# Side-chain requirements for a minibinder against a PA2169 family four-helix-bundle protein

A helical surface that mixes aliphatic side chains with polar and charged ones poses a problem of fit: a partner must cover the hydrocarbon without stranding polar groups away from water. The site considered here was such a surface, formed largely by the C-terminal region of a PA2169 family four-helix-bundle protein from Flavobacteriaceae.

Target sequence: MKYTEKISNKLNELLVKNYDAEKGYLNAAETAEDPAIKMFFKKRAIERGDFAKALRIEILRYGQIPEDGGTFKGAVHRNWTALRTLLASNDVEVVLKEAIRGEEESLKEYDEILKDRNMPPSIDIMLNNQRKAIQAAINSEKVHEVLVS

Starting minibinder, 79 residues: GKTLKEAILEILRAKKAEGYSLRKALKYLARLARKNIKGFSKKNIFAPFSLADLIVDDPEILKVLFGFDGDDTEDFNED

Predicted complex (target, then binder):
């Protein structure tokens, strides 16, 4: 497998996960009734969409085809299903707990890919910045969950 | 008068010195807010959500919340 294909495969793994997170957060924002809660989840959706855009640009730069949010290389676990299937009756603390779980899984996925010592420096910097933002999101969601619980 | 930010910082610093976990310190802060801030309740989700936003959006509060000695996420491992 070519180097460009190996790198792009890893970026596509993250791309599909970021689309999944974006869809989960958009649904959480849609089902929430309170404007502050809607804005909170909408900001998360925007950030995950921005991560997906950055990943897509790099995949294209390497002459590869970005995934469109479907399955990549067969069975891809969808960590955001709980948020994507929310009903309006769910308590916000339950939603936040599921979001925290999803973000923690994302952190693990970023850490696994960041173990690759052959990653181009510009991509390594981008992925580390996204990982830092995911950690900040986990911290923010935990504070919100505790204060609403 | 003391601002809300100054009160939050004072409380968090004191509870951290007392050996509270981060979760326990935040729950204590929420309990004080229910006593002292009109309209703050679990039934009014906007008030605790706004307090959380204030805490998360302030770099000085975040520094206290996550610790200065480089352990900025481990205090979030709640029981």
């Amino acid at each position: 497998m070519k180097y460009t294909e190996k790198i792009s495969n890893k970026l596509n793994e993250l791309l599909v996960k970021n689309y999944d997170a974006e869809k989960g957060y958009l649904n959480a924002a849609e089902t929430a009734e309170d404007p502050a809660i809607k804005m909170f989840f909408k900001k998360r959706a925007i950030e995950r969409g921005d991560f997906a855009k950055a990943l897509r640009i790099e995949i294209l730069r390497y002459g590869q085809i970005p995934e469109d949010g479907g399955t990549f290389k067969g069975a891809v676990h969808r960590n955001w299903t709980a948020l994507r299937t929310l009903l309006a009756s769910n308590d916000v603390e339950v939603v936040l707990k599921e979001a925290i779980r999803g973000e923690e899984e994302s952190l693990k996925e970023y850490d696994e890919i960041l173990k690759d010592r052959n990653m181009p420096p510009s991509i390594d910097i981008m992925l580390n910045n996204q990982r830092k933002a995911i950690q900040a999101a986990i911290n923010s969601e935990k504070v919100h969950e505790v204060l609403v619980s | 008068g003391k601002t809300l930010k100054e009160a939050i910082l004072e409380i968090l610093r004191a509870k951290k010195a007392e050996g509270y976990s981060l979760r326990k310190a935040l729950k204590y802060l929420a309990r004080l807010a229910r006593k002292n801030i009109k309209g703050f309740s679990k039934k009014n989700i906007f008030a605790p959500f706004s307090l959380a936003d204030l805490i998360v959006d302030d770099p000085e509060i975040l520094k206290v919340l996550f610790g200065f000695d480089g352990d900025d996420t481990e205090d979030f491992n709640e029981d």

All structures and binding outcomes described here came from computation, and none from experiment. Each mutant was made from, and compared with, the best design up to that point, termed the reference. Substitutions were confined to the binder, and residues belong to the binder unless assigned to the target.

## 1. L62M

With L62M, the predicted hold of the binder on the target tightened. L62, in helix 4, had made no lasting contact, whereas methionine grazed target N139. Its longer, more flexible side chain may have reached the edge of the site more easily. Although K27 lost a hydrogen bond to the backbone of target S149, the mutant became the reference.

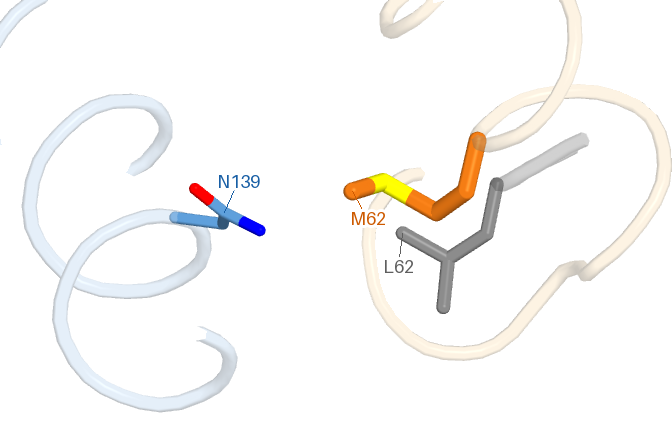
L62M beside target N139, with the old side chain in gray, the new one in orange and the target in blue. Dashes in these pictures mark polar contacts in a single prediction; a bond that most other predictions lack is treated as absent in the text.

## 2. T73I

In the T73I mutant, the modelled interaction was strengthened. The loop threonine had not engaged the target, but isoleucine lay against target N139 and K142, plausibly because its nonpolar surface suited their methylene groups. The backbones of D72 and E74 formed hydrogen bonds to target K142 and N139, respectively, and E74 met target Q135. T73I was carried forward with L62M.

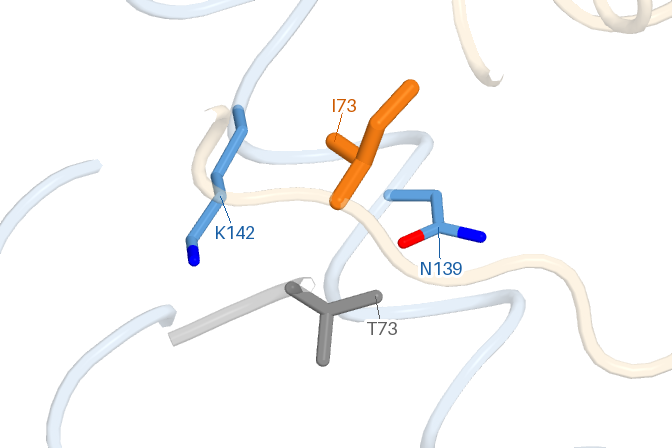
T73I with target N139 and K142, the old binder superposed on the new pose.

## 3. F46A+I73T+D75A

F46A+I73T+D75A was predicted to leave binding about as tight as before. Restoring threonine removed the contacts of I73 with target N139 and K142, and A46 in helix 3 brushed target D34 but no longer reached target A36. F49 also left target A36 and V92. In exchange, the A75 backbone hydrogen-bonded to target Q135, and F76 settled onto target N139 and V143. These gains may have offset the losses, and the reference was kept.

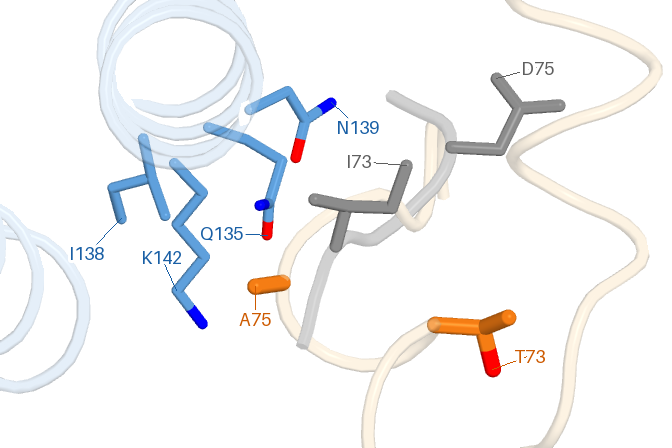
D75A and I73T with target Q135, I138, N139 and K142, the old binder superposed on the new pose.

## 4. F46A+F68P+D75A

In the F46A+F68P+D75A mutant, the computed association was stronger than in the reference. A46 again kept only a glancing contact with target D34, and loop positions 68 and 75 had no persistent partner before or after. Elsewhere, A52 gained target L147, V56 gained target H144, and M62 sat more fully against target N139, although I45 and F49 shed some contacts.

The benefit therefore appeared indirect, perhaps reflecting reduced bulk or a loop stiffened by proline, and could not be assigned to any one substitution. All three joined L62M and T73I in the reference.

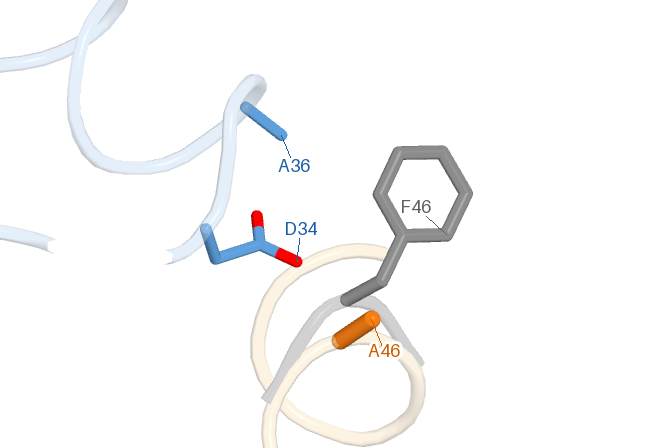
F46A with target D34 and A36.

## 5. A46K+F49S+F66N

With A46K+F49S+F66N, the predicted hold loosened greatly. The F49 ring in helix 3 had covered target I37, F40 and H144; serine retained only I37 of these and hydrogen-bonded to target D34. N66 formed a hydrogen bond to target N139 but gave up target V143, and K46 found no regular partner. The binder shifted, and I45 and P48 left target V148.

New hydrogen bonds apparently did not repay the loss of aromatic packing, although the individual effects were not separated. The mutant was discarded.

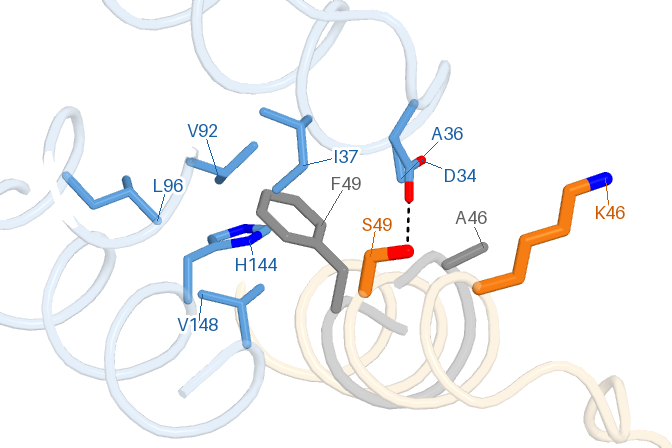
F49S and A46K with target residues including D34, I37, H144 and V148.

## 6. A52Y

In the A52Y mutant, the modelled interaction was severely weakened. A52, in helix 3, had nestled against target V143, H144 and L147, and tyrosine kept only the first two. P48 also lost target V148, and F49 lost target I37 and F40. A ring in a space suited to a methyl group probably pried the helices apart, and alanine was retained.

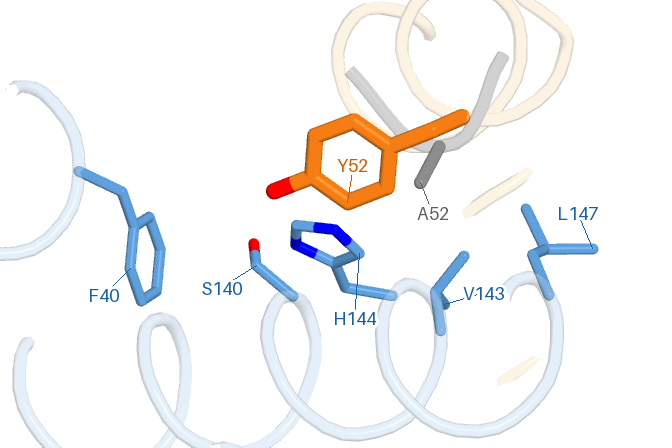
A52Y with target F40, S140, V143, H144 and L147.

## 7. A30S

A30S left the expected affinity about the same. Alanine and serine at this helix 2 position each made only marginal contact with target L147. The added hydroxyl presumably lay too far toward the rim to help or hinder, and it was not adopted.

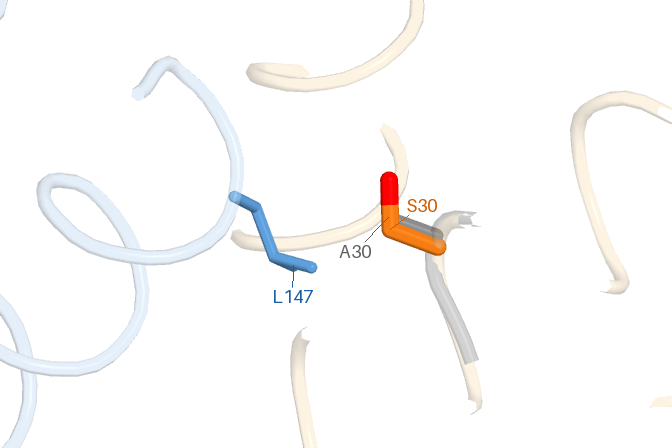
A30S with target L147.

## 8. F49W

In the F49W mutant, the computed association was about as strong as in the reference. Tryptophan preserved the contacts with target I37, F40 and H144 and extended to target L96 and V148, while K42 gained a salt bridge to target E93. However, R23 and K27 lost hydrogen bonds to target S149, and P48 left target L147. The patch seemed to accommodate a larger aromatic ring without net benefit, so F49 stayed.

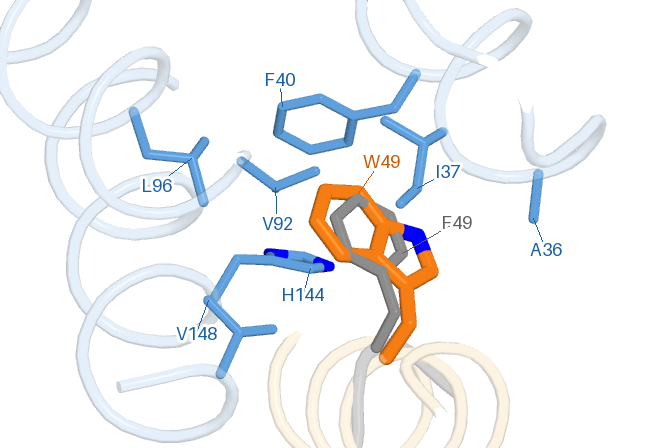
F49W with target residues including I37, F40, L96, H144 and V148.

## 9. E78D

With E78D, the predicted hold was essentially unchanged. E78, in the terminal loop, had formed a salt bridge with target K142, which the shorter aspartate only skimmed. Exposed ion pairs compete with hydration, which may explain why the loss mattered so little. The reference stood.

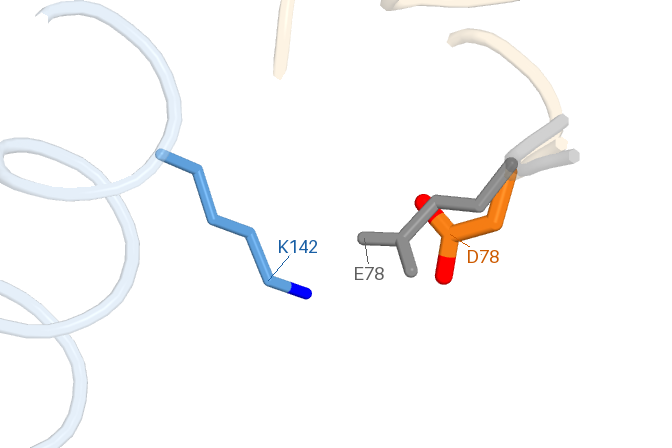
E78D with target K142.

## 10. A52W

In the A52W mutant, the modelled interaction was greatly weakened. Tryptophan contacted target V143 and L147 but, unlike alanine, not target H144. F49 gained target A36, yet I45 and P48 lost target V148, and L51 lost target L147. As with tyrosine, the disturbance spread along helix 3, suggesting that bulk here prevented close approach. The substitution was rejected.

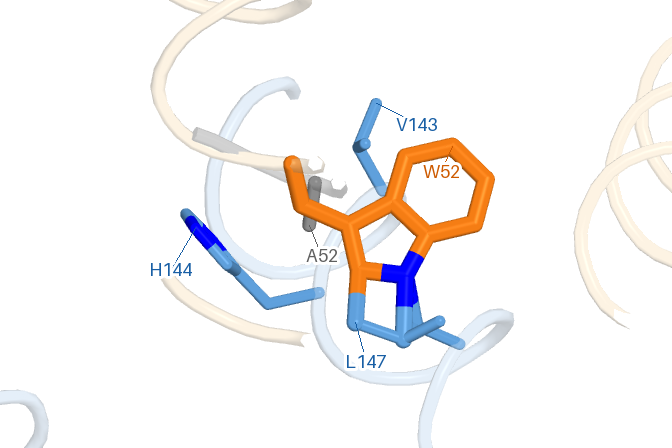
A52W with target V143, H144 and L147.

## 11. L26M+K27R+E78D

L26M+K27R+E78D was predicted to leave the binder attached about as tightly as the reference. In helix 2, M26 kept target V146 and traded target V143 for L147. K27 had rested on target V146 and hydrogen-bonded to target S149, whereas arginine merely brushed both. D78 lost the salt bridge to target K142. These polar contacts appeared dispensable, unless methionine compensated for them. None of the substitutions was kept.

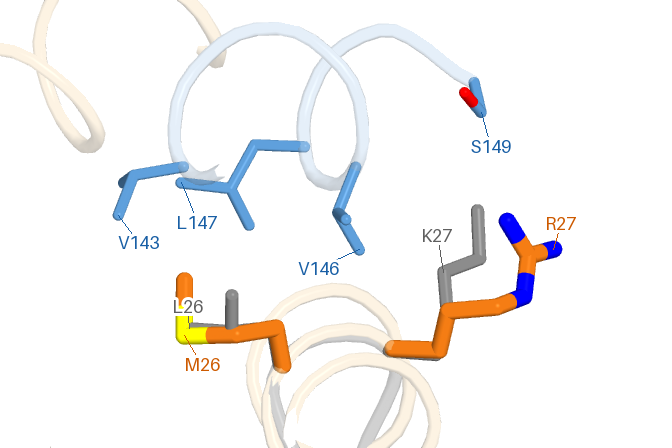
L26M and K27R with target V143, V146, L147 and S149.

## 12. L26M+A30I+P48Y

In the L26M+A30I+P48Y mutant, the computed association was weaker than in the reference. M26 exchanged target V146 for L147, I30 engaged that leucine more fully than alanine had, and Y48 retained the contacts of proline with target L147 and V148. Despite gains by F49, F66 and F76, A52 lost target L147, V56 lost target H144, and R23 lost its hydrogen bond to target S149.

Crowding around target L147 may have displaced helix 3, but no single substitution could be blamed. The mutant was set aside.

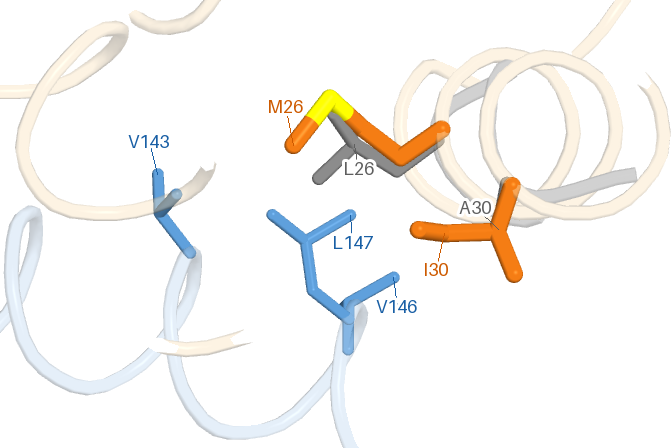
L26M and A30I with target V143, V146 and L147.

## 13. A33P+L51F+D69N

With A33P+L51F+D69N, the predicted hold loosened. F51 lay against target L147 as leucine had, and positions 33 and 69 remained without stable target contacts. F49 gained target A36 and V148, but I45 lost target I37 and V148, and P48 lost target L147. Either the larger ring or proline, which lacks the amide hydrogen needed within helix 2, could have altered the fit. The reference was retained.

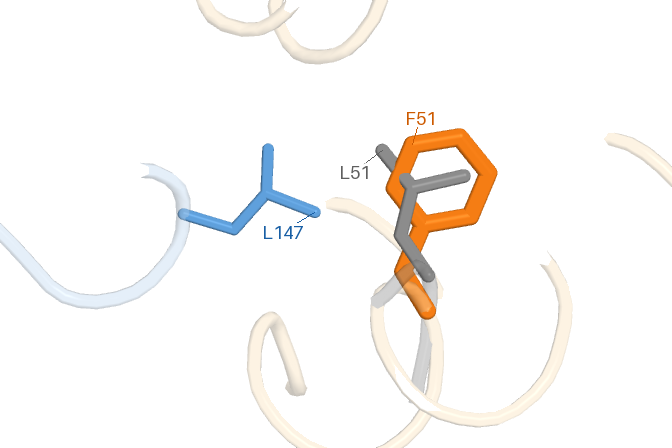
L51F with target L147.

## 14. V56A

In the V56A mutant, the modelled interaction was preserved. Valine in helix 3 had spanned target S140, V143 and H144, of which alanine reached only S140. I45 gained target V92, while P48 lost target L147. The extra methyl groups of valine seemed to contribute little, perhaps because neighbors covered the same residues. V56A was not carried forward.

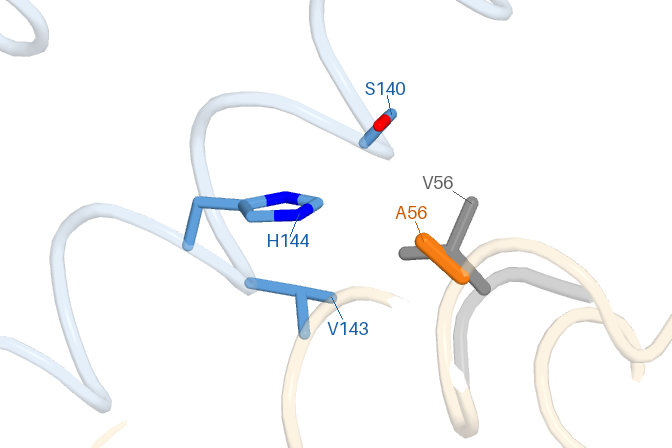
V56A with target S140, V143 and H144.

## 15. K27L+K42S+V56Q

K27L+K42S+V56Q was predicted to leave the binder less tightly attached. L27 kept target V146 but lost the hydrogen bonds to target S149, and the short S42 in the loop scarcely reached that serine, on which K42 had rested. Q56 hydrogen-bonded to target S140 and stayed against target H144 but relinquished target V143.

Similar contact losses at positions 27 and 56 had been tolerated earlier. The cost may thus have come from their combination, from K42S, or from partly burying a polar amide. The mutant was dropped.

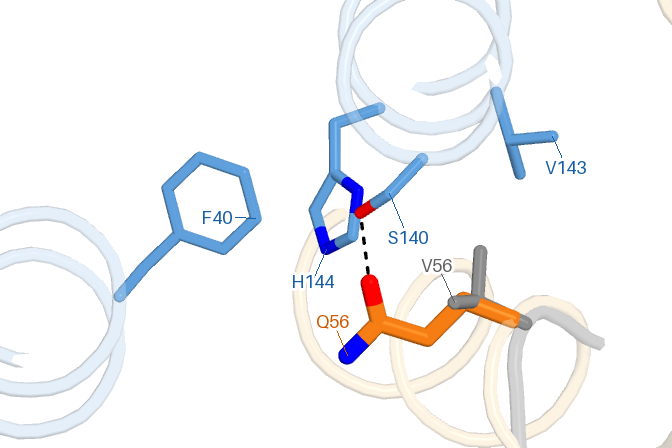
V56Q with target F40, S140, V143 and H144.

## 16. I11T+A75P+N77D

In the I11T+A75P+N77D mutant, the computed association was about as strong as in the reference. Neither position 11 in helix 1 nor loop positions 75 and 77 engaged the target consistently, before or after, which probably explains the tolerance. F49 gained target V148 without evident benefit, and the reference was unchanged.

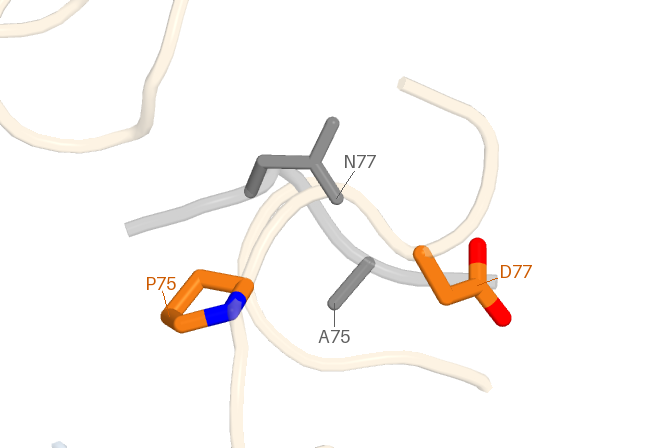
N77D and A75P, the old binder superposed on the new pose, with no target residue near enough to be drawn.

## 17. E78S

With E78S, the predicted hold remained much the same. Serine gave up the salt bridge to target K142 and found no replacement, while F49 gained target V148. Together with E78D, this suggested that neither the reach nor the charge of E78 was essential. The substitution was not adopted.

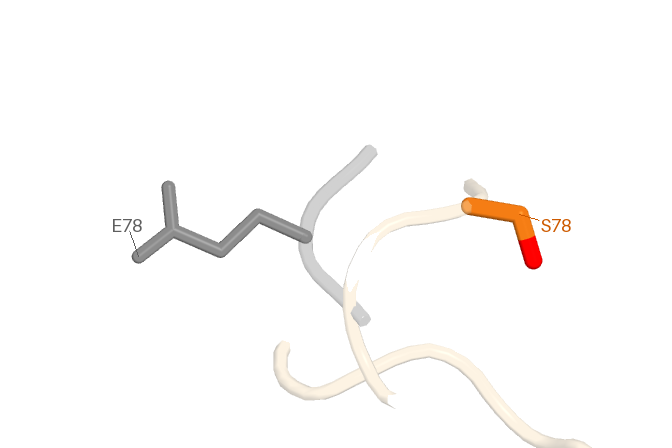
E78S, the old binder superposed on the new pose, with no target residue near enough to be drawn.

## Final design and preferences of the site

The best design overall was mutant 4, which carried F46A+L62M+F68P+T73I+D75A relative to the start. It was predicted to bind far better than the starting design, and its interface was modelled with confidence.

Final sequence: GKTLKEAILEILRAKKAEGYSLRKALKYLARLARKNIKGFSKKNIAAPFSLADLIVDDPEIMKVLFGPDGDDIEAFNED

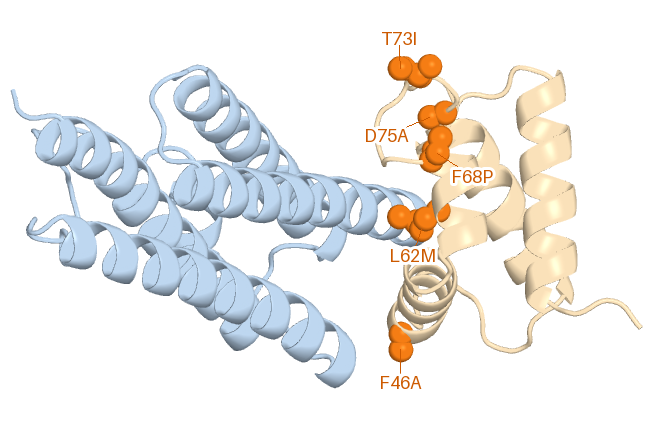
The final complex, with the target in pale blue, the binder in pale orange and side chains differing from the start as orange spheres.

The predictions favored a close, mainly nonpolar fit along helix 3. Position 52 called for a small residue, alanine, against target V143, H144 and L147. Position 49 suited phenylalanine or tryptophan over target I37, F40 and H144, although the ring was removed only alongside other substitutions. L26, I45, P48, L51, I55 and V56 extended this surface, with alanine also accepted at 56.

At the periphery, the predictions favored methionine at 62, which shared target N139 and V143 with F66, and isoleucine at 73, although its direct contacts were not prominent in the final interface. A46, P68 and A75 helped as a set. The E78 salt bridge was dispensable, whereas R23 and D53, paired with target E145 and H144, were never substituted.

The clearest feature to avoid was a large aromatic side chain at 52. The predictions also disfavored combinations that made 49 and 66 polar, added bulk around target L147, paired a helix 2 proline with a larger residue at 51, or removed K27 and K42 while placing glutamine at 56.